# Substitutions in an antibody Fv against HpcH/HpaI aldolase

The target is HpcH/HpaI aldolase, or one domain of it: MIGCDGKWAIHPSQIEIGNEVFAPDPEVAERAKRIVDAYAEAMDEGKGAVSVDGQMVDEATNKMAQDIVETAEAAGIL

The starting Fv, numbered sequentially along each chain (H: marks heavy-chain residues, L: light-chain residues, and target residues have no prefix): VH: QVKLVESGGGVVQPGRSLRLSCEASGFPISYYDMHWVRQAPGKGLEWVAVIKYSRGIKYYADSVKGRFTISRDNSKNTVFMQMDSLRAEDTAVYYCHRFFTSSRRASDYWGQGTLVTVSS VL: DIQMTQSPSTLSASVGDRVTITCRASQFISNKLAWYQQKPGKAPKLLIYKASSLLSGVPSRFSGSGSETHFTLTISSLQPDDVATYYCQEYSGLVWTFGQGTKVEIK

Predicted complex (target, then binder):
């Protein structure tokens, strides 16, 4: 997991694996979903910056979150 | 301004193939799930397929599984649907559809549709 | 696949009437339900998502309610502009299902 929040983070290995071997924790999946949603909302609103839980979200973080959401959806967690 | 434009519909015989295109403008398709929804003349809406935004995982309605393939080319901002082994029951207007929801909002965009007619 | 059953198939009412359309899911879908309006020759238009959340720009006479498997769309005072076909749609999983539609007419 990657992050400095202390509660949850996104790990590169979880992003690379889209199957049941490394299905994400529900809390990780929910945060990833919030990131993806915030990014899409900002895109629809024409905003240049995205913040989740007080932290700026860049495109690389959004793509990592997208992969987690995709894995979680396929696993039935989301 | 978000815009979706379908093309590639036409009249074909059963068993033949068609390829539909949906050109998107005003947003990059790589950030949204993209859907096909069809409507047979005088009938209701039927969801057909989705291509997911991240790695492009694809899901299909049972009625088209194994015959239809959704795809995309992000560099052309275009979604495709290859329709093989067409049947009379596939006759419909085919809509390209972007549906997004979150806990606090949704957005909904449709193309004008493209007509596919499968008849002898 | 989840089955979505709408009722009635056709509804005829007078201007100003309260009308109710129901939609039942064959299995639990939480609140992952949308309502669409479609006028002849046009693409559908989203009215409601999350069962009860009204999109910006949709008249306040439209409301949605329900959860789990039973859902309703209500038009509190039917207007001529509301003549259309209405569809529910579940989006709870990876594949989605529309109801068969309800055509609303003015007497």
């Amino acid at each position: 997991m990657i992050g400095c929040d202390g509660k949850w983070a996104i790990h590169p290995s979880q992003i690379e694996i889209g199957n049941e071997v490394f299905a994400p924790d529900p809390e990780v999946a929910e945060r990833a979903k919030r990131i993806v949603d915030a990014y899409a909302e900002a895109m629809d609103e024409g905003k240049g910056a995205v913040s989740v839980d007080g932290q700026m979200v860049d495109e690389a973080t959004n793509k990592m979150a997208q992969d987690i959401v995709e894995t979680a959806e396929a696993a039935g967690i989301l | 301004q978000v815009k979706l434009v379908e093309s590639g519909g036409g009249v074909v015989q059963p068993g033949r193939s068609l390829r539909l295109s949906c050109e998107a403008s005003g947003f990059p398709i790589s950030y949204y799930d993209m859907h096909w929804v069809r409507q047979a003349p005088g009938k209701g809406l039927e969801w057909v397929a989705v291509i997911k935004y991240s790695r492009g995982i694809k899901y299909y309605a049972d009625s088209v599984k194994g015959r239809f393939t959704i795809s995309r080319d992000n560099s052309k901002n275009t979604v495709f649907m290859q329709m093989d082994s067409l049947r009379a029951e596939d006759t419909a207007v085919y809509y390209c559809h972007r549906f997004f929801t979150s806990s606090r909002r949704a957005s909904d965009y449709w193309g004008q549709g493209t007509l596919v007619t499968v008849s002898s | 696949d989840i089955q979505m059953t709408q009722s009635p198939s056709t509804l005829s009412a007078s201007v100003g009437d309260r009308v109710t359309i129901t939609c039942r899911a064959s299995q639990f879908i939480s609140n992952k339900l949308a309502w669409y309006q479609q006028k002849p020759g046009k693409a559908p238009k989203l009215l409601i998502y999350k069962a009860s959340s009204l999109l910006s720009g949709v008249p306040s006479r439209f409301s949605g309610s329900g959860s789990e498997t039973h859902f309703t769309l209500t038009i509190s005072s039917l207007q001529p502009d509301d003549v259309a076909t209405y569809y529910c749609q579940e989006y709870s999983g990876l594949v989605w299902t529309f109801g068969q539609g309800t055509k609303v007419e003015i007497k």

All structures and effects described here come from computation, not from experiment.

## 1. H:S54D and H:G56L

How does the starting sequence respond to H:S54D and H:G56L in CDR-H2?

The variant ranks far worse and cannot be placed reliably on the target. In the parent sequence, H:S54 hydrogen-bonds to D67 and E70, while H:G56 only grazes E70. An aspartate may be repelled by these carboxylates, and leucine may crowd the loop.

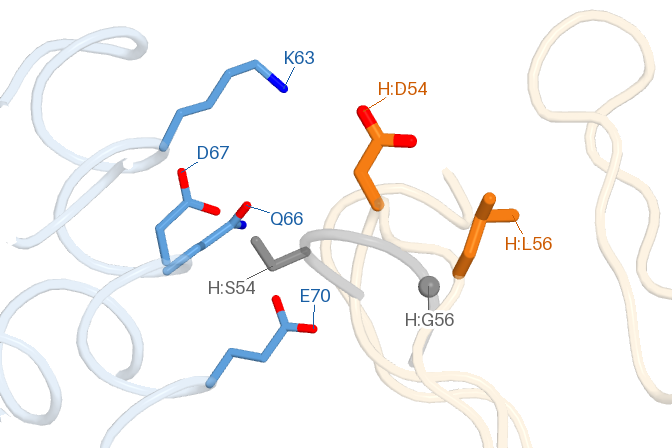
H:S54D and H:G56L laid onto the earlier pose near D67 and E70, with old side chains gray, new ones orange and target residues blue. In every panel, a dashed line is a polar contact in that particular model; the text counts only contacts that most of the models share.

## 2. H:R55Y and H:Y59F

What follows from H:R55Y and H:Y59F, also in CDR-H2?

The pair is predicted to be deleterious. Tyrosine cannot keep the salt bridge from H:R55 to D67, and H:Y59 has only a marginal contact with A74 to lose. The variant's pose is uncertain, so the cause remains open.

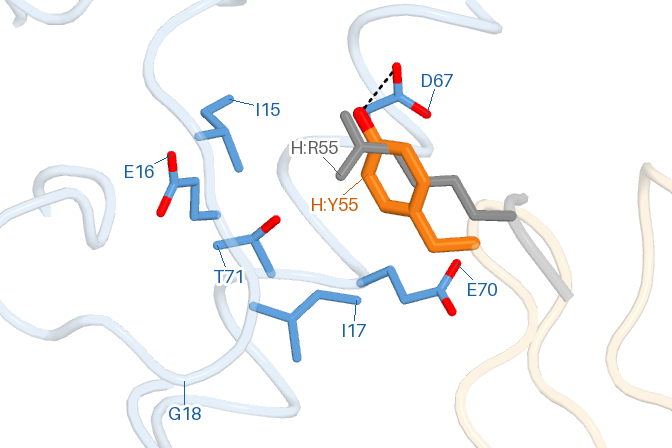
H:R55Y with target residues including D67, E70 and T71.

## 3. H:Y32F and H:R55F

What happens when H:Y32F in CDR-H1 accompanies H:R55F?

Predicted affinity rises sharply, and this variant becomes the parent sequence. H:F32 gives up hydrogen bonds to D44 and the A40 backbone but still rests against A40 and M43. H:F55 trades the salt bridge for packing against D67 and E70, retaining its backbone hydrogen bond to E70, and H:G56 gains one too. Nonpolar contact and a better-seated loop may outweigh the lost polar bonds, though neither substitution can be credited alone.

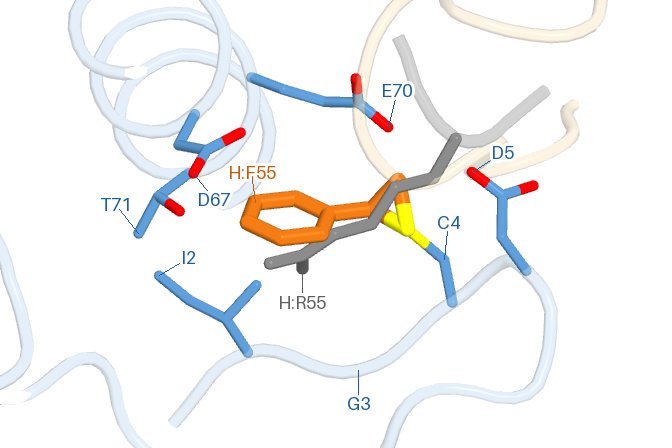
H:R55F with target residues including D67, E70 and T71.

## 4. H:I57K and L:K32H

How do H:I57K in CDR-H2 and L:K32H in CDR-L1 fare?

They are expected to hurt badly. H:K57 forms a salt bridge with D67, but the backbone hydrogen bond from H:I57 to E70 disappears, and H:S54 and H:F55 also lose contacts with E70. L:32 has no lasting target contact in either form. The new charge pair seems poor compensation for loosening the hold on E70.

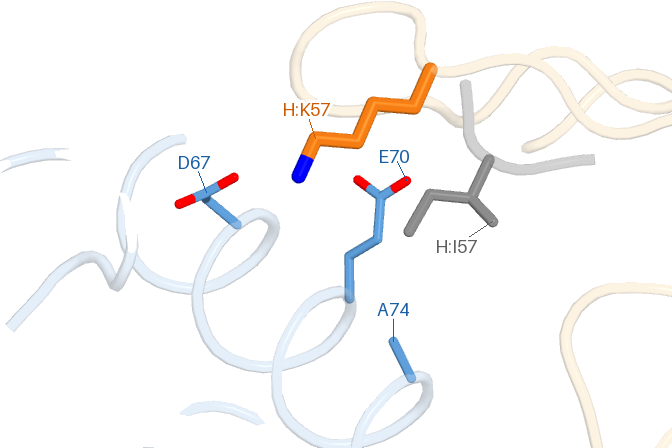
H:I57K beside D67, E70 and A74.

## 5. H:Y31F and H:F55H

What is the effect of H:Y31F in CDR-H1 together with H:F55H?

The variant ranks far below the parent sequence and docks differently. H:Y31 originally touches M43 and hydrogen-bonds to E59, whereas H:F31 lands on a patch including I35, M64 and I68. H:H55 leaves D67 and E70 for F22. Losing the hydroxyl, or making H:55 more polar, may destabilize the original arrangement.

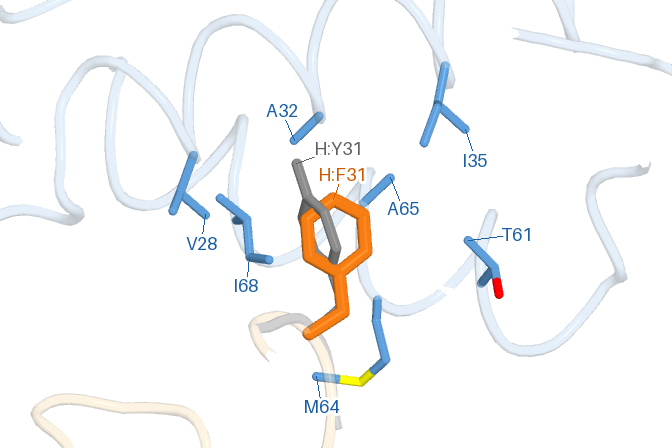
H:Y31F near I35, M64 and I68, with the old binder laid onto the new pose.

## 6. H:S54G and H:F55L

How does CDR-H2 take the smaller side chains of H:S54G and H:F55L?

The combination is predicted to be beneficial and is carried forward. H:G54 loses serine's hydrogen bonds and merely brushes Q66, D67 and E70. H:L55 preserves phenylalanine's contacts with D67 and E70, and H:Y53 now reaches V69. Less bulk or more backbone freedom may let the loop settle against this helix.

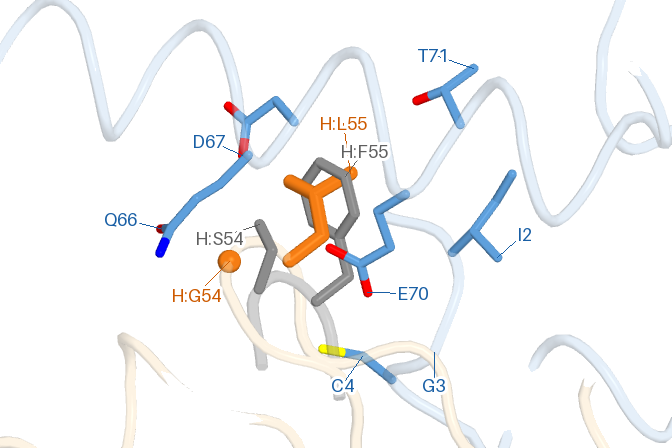
H:F55L and H:S54G with target residues including Q66, D67 and E70.

## 7. H:L55F and H:I57V

What if H:L55F restores phenylalanine while H:I57V shortens a nearby side chain?

Predicted affinity falls steeply. H:F55 lacks leucine's contact with D67, and H:V57 still touches E70 but loses the backbone hydrogen bond. H:K52 also slips off E70, and H:Y31 off Y39. Phenylalanine is accommodated in variant 3, so the cost may come from valine or from the changed surroundings, which now include H:G54.

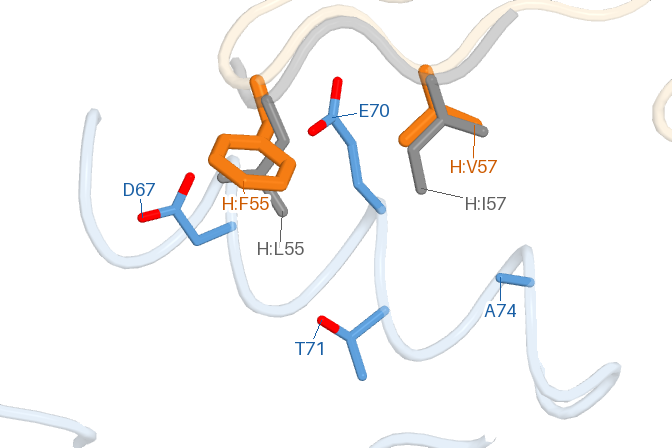
H:L55F and H:I57V beside D67, E70, T71 and A74.

## 8. H:I57K and H:F100W

How does H:I57K behave alongside H:F100W in CDR-H3?

This variant ranks much worse. H:W100 keeps phenylalanine's contacts with D37, A40 and E41 and adds a hydrogen bond to D37, but H:S102 loses packing with E41 and H:F32 with M43. H:K57 forms no salt bridge here, and both it and H:G56 lose their backbone bonds to E70. As in variant 4, lysine appears to unsettle CDR-H2.

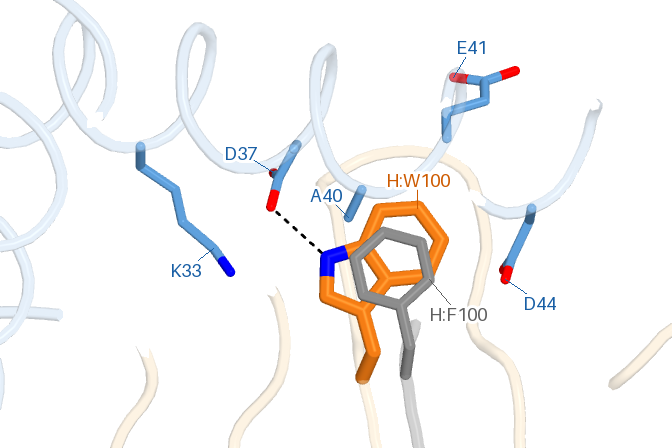
H:F100W with target residues including D37, A40 and E41.

## 9. H:Y31Q and H:R98Q

What do the glutamines of H:Y31Q and H:R98Q do?

They are predicted to be strongly deleterious, and no dependable pose emerges. In the parent sequence, H:Y31 lies against Y39, M43 and E59, and H:R98 in CDR-H3 forms a salt bridge with D44. Glutamine offers neither a ring nor a charge, so either loss could matter.

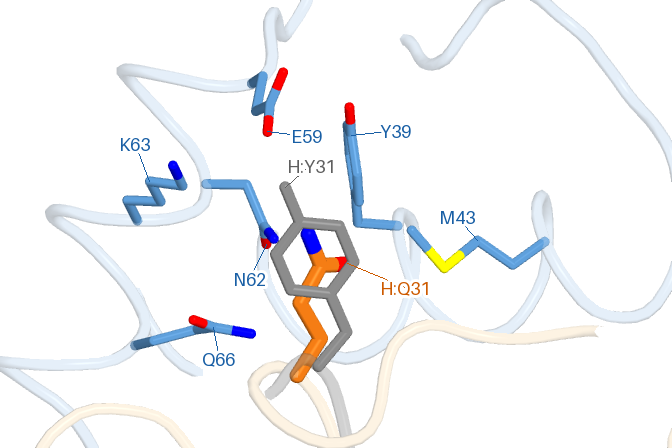
H:Y31Q laid onto the earlier pose near Y39, M43 and E59.

## 10. H:P28N and H:I57F

What comes of pairing H:P28N in CDR-H1 with H:I57F?

The pair is expected to help, and it joins the parent sequence. H:N28 gives up proline's contact with M43. H:F57 retains the backbone bond and packing with E70 while extending to A74. Elsewhere, H:S30 gains a backbone hydrogen bond to Q66, and H:R105 a salt bridge with D44. The ring's longer reach is a plausible contributor, as is a freer CDR-H1 without proline.

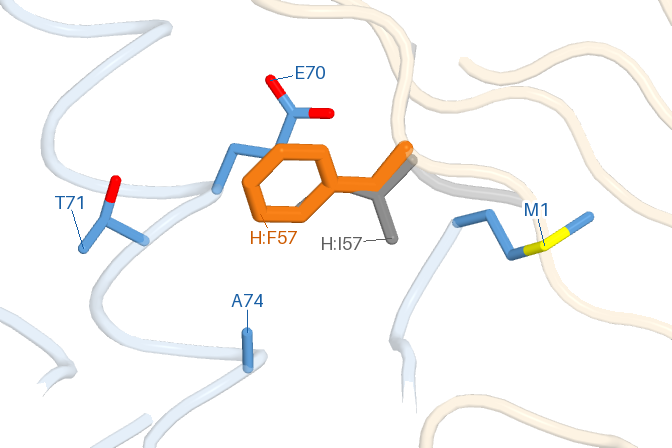
H:I57F with target residues including E70, T71 and A74.

## 11. H:F100W and L:L94Y

What results from H:F100W with L:L94Y in CDR-L3?

Predicted affinity drops substantially. L:Y94 keeps leucine's contact with E73 and adds hydrogen bonds to the backbone of E73 and A74. H:W100 touches the same residues as phenylalanine, but H:R104 loses its salt bridge with E45 and H:K52 its contact with E70. H:S102 loses packing with E41, as in variant 8, suggesting that tryptophan displaces its neighbors.

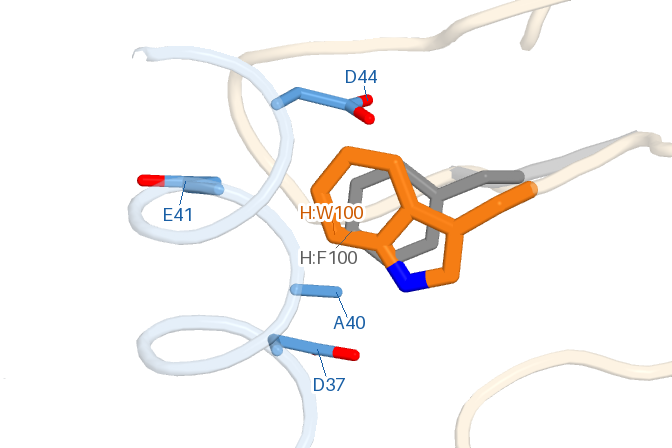
H:F100W beside D37, A40, E41 and D44.

## 12. H:L55I and H:R98N

How do H:L55I and H:R98N compare with the parent sequence?

They rank far worse, leaving the binding mode unresolved. Isoleucine branches closer to the backbone than leucine and may fit differently against D67 and E70. Asparagine cannot form a salt bridge with D44. Variant 9 also removes this arginine and fares similarly, which points to H:R98 without isolating it.

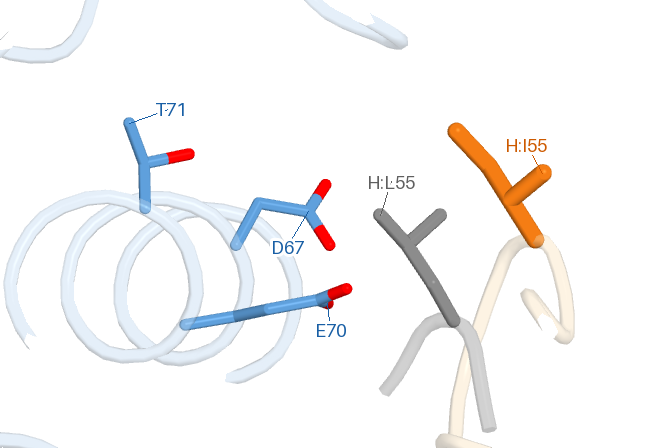
H:L55I beside D67, E70 and T71.

## 13. H:Y31D and H:L55W

What happens with H:Y31D and H:L55W together?

The predicted effect is severely deleterious, and the variant finds no trustworthy placement. Aspartate would put a negative charge where tyrosine hydrogen-bonds to E59 and remove the ring that meets Y39 and M43. Tryptophan may be too bulky for leucine's place against D67 and E70.

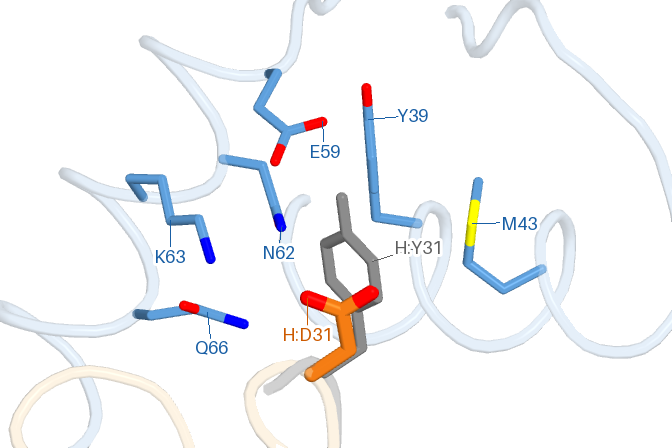
H:Y31D laid onto the earlier pose near Y39, M43 and E59.

## 14. H:F100M and H:R104Y

How does CDR-H3 respond to H:F100M and H:R104Y?

The variant ranks worse. H:M100 maintains the contacts with D37, A40 and E41, but H:Y104 no longer engages the target, forfeiting arginine's salt bridges with E41 and E45. H:R105 and H:S107 also lose their bonds to D44. Less positive charge facing this acidic helix is a plausible cause, though methionine may contribute.

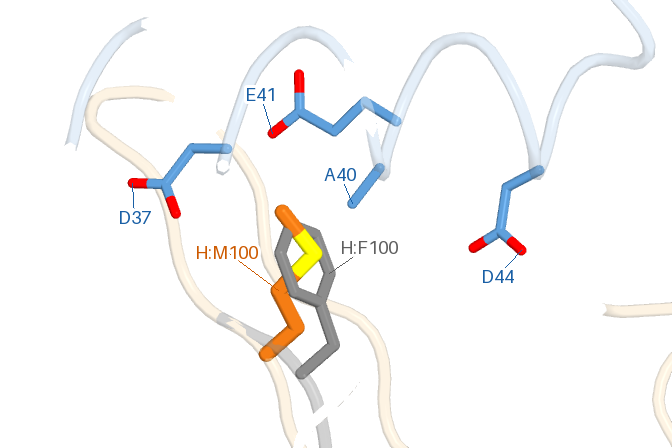
H:F100M beside D37, A40, E41 and D44.

## 15. H:Y31H and H:S102H

What do the histidines of H:Y31H and H:S102H change?

The pair is predicted to be neutral and is not adopted. H:H31 reproduces tyrosine's contacts, including the hydrogen bond to E59, presumably because it too is a ring that can donate one. H:H102 still touches D37 and E41 but loses serine's hydrogen bond to E41. H:R104 loses its salt bridges, and H:R105 the one with D44. The contacts do not explain why this costs so little.

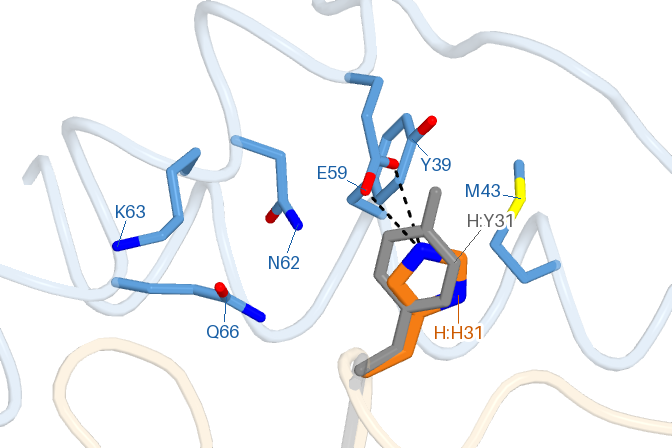
H:Y31H with target residues including Y39, M43 and E59.

## 16. H:Y53N and H:G54R

What is the result of H:Y53N and H:G54R in CDR-H2?

They are expected to hurt considerably. H:N53 hydrogen-bonds to Q66 but abandons tyrosine's packing against V36, Q66 and V69. H:R54 gains a salt bridge with D67 and a backbone bond to E70, yet brings its charge close to the positive K63. Lost hydrophobic contact and repulsion probably outweigh the gains.

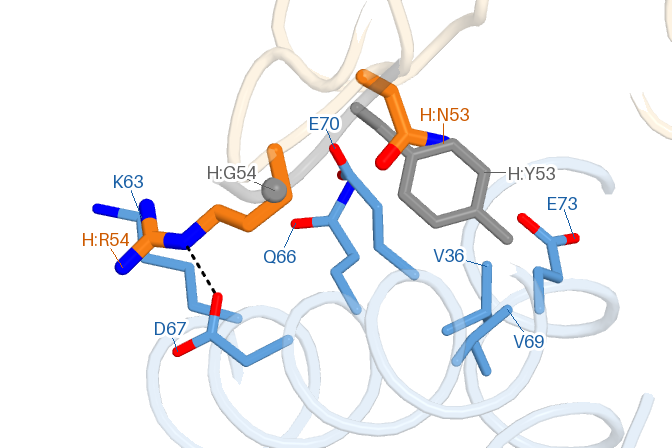
H:G54R and H:Y53N with target residues including V36, K63, Q66, D67 and V69.

## What the target wants

Variant 10 is the best design overall. It carries H:P28N, H:Y32F, H:S54G, H:R55L and H:I57F, ranks far better than the start, and has a confidently predicted interface.

Its sequence is: VH: QVKLVESGGGVVQPGRSLRLSCEASGFNISYFDMHWVRQAPGKGLEWVAVIKYGLGFKYYADSVKGRFTISRDNSKNTVFMQMDSLRAEDTAVYYCHRFFTSSRRASDYWGQGTLVTVSS VL: DIQMTQSPSTLSASVGDRVTITCRASQFISNKLAWYQQKPGKAPKLLIYKASSLLSGVPSRFSGSGSETHFTLTISSLQPDDVATYYCQEYSGLVWTFGQGTKVEIK

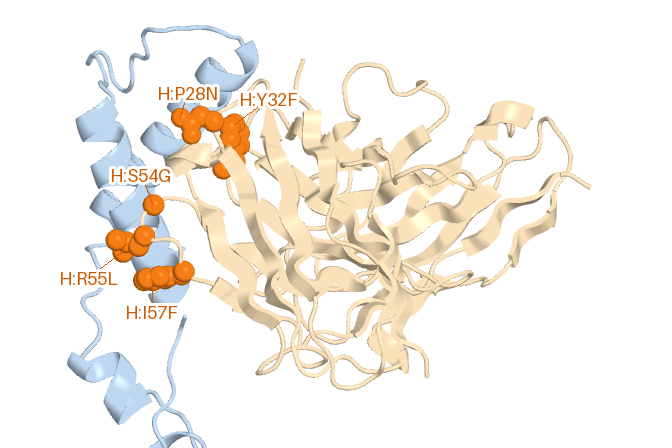
The final complex, with the target pale blue, the binder pale orange and side chains that differ from the start as orange spheres.

Because substitutions come in pairs, individual preferences are inferences. Along the helix from Q66 to A74, the predictions favor an aromatic H:Y53 against V36 and V69, a minimal H:G54, and nonpolar H:L55 and H:F57, with the backbone of H:55 to H:57 hydrogen-bonded to E70. H:K52 pairs with E73, which L:L94 also touches.

Across D37 to E45, they favor phenylalanine at H:32 and H:100 against A40, and arginines facing the acids: H:R98 at D44, with H:R104 and H:R105 around E41 and E45, although variant 15 suggests that these last salt bridges are partly dispensable. At H:31, a ring that can hydrogen-bond to E59 is preferred, either tyrosine or histidine.

The predictions argue against aspartate at H:31 or H:54, a neutral replacement for H:R98, tryptophan at H:55 or H:100, and positive charge at H:54 or H:57. On this acidic surface, a new salt bridge is not expected to pay off when it comes at the cost of close packing or the backbone bonds to E70.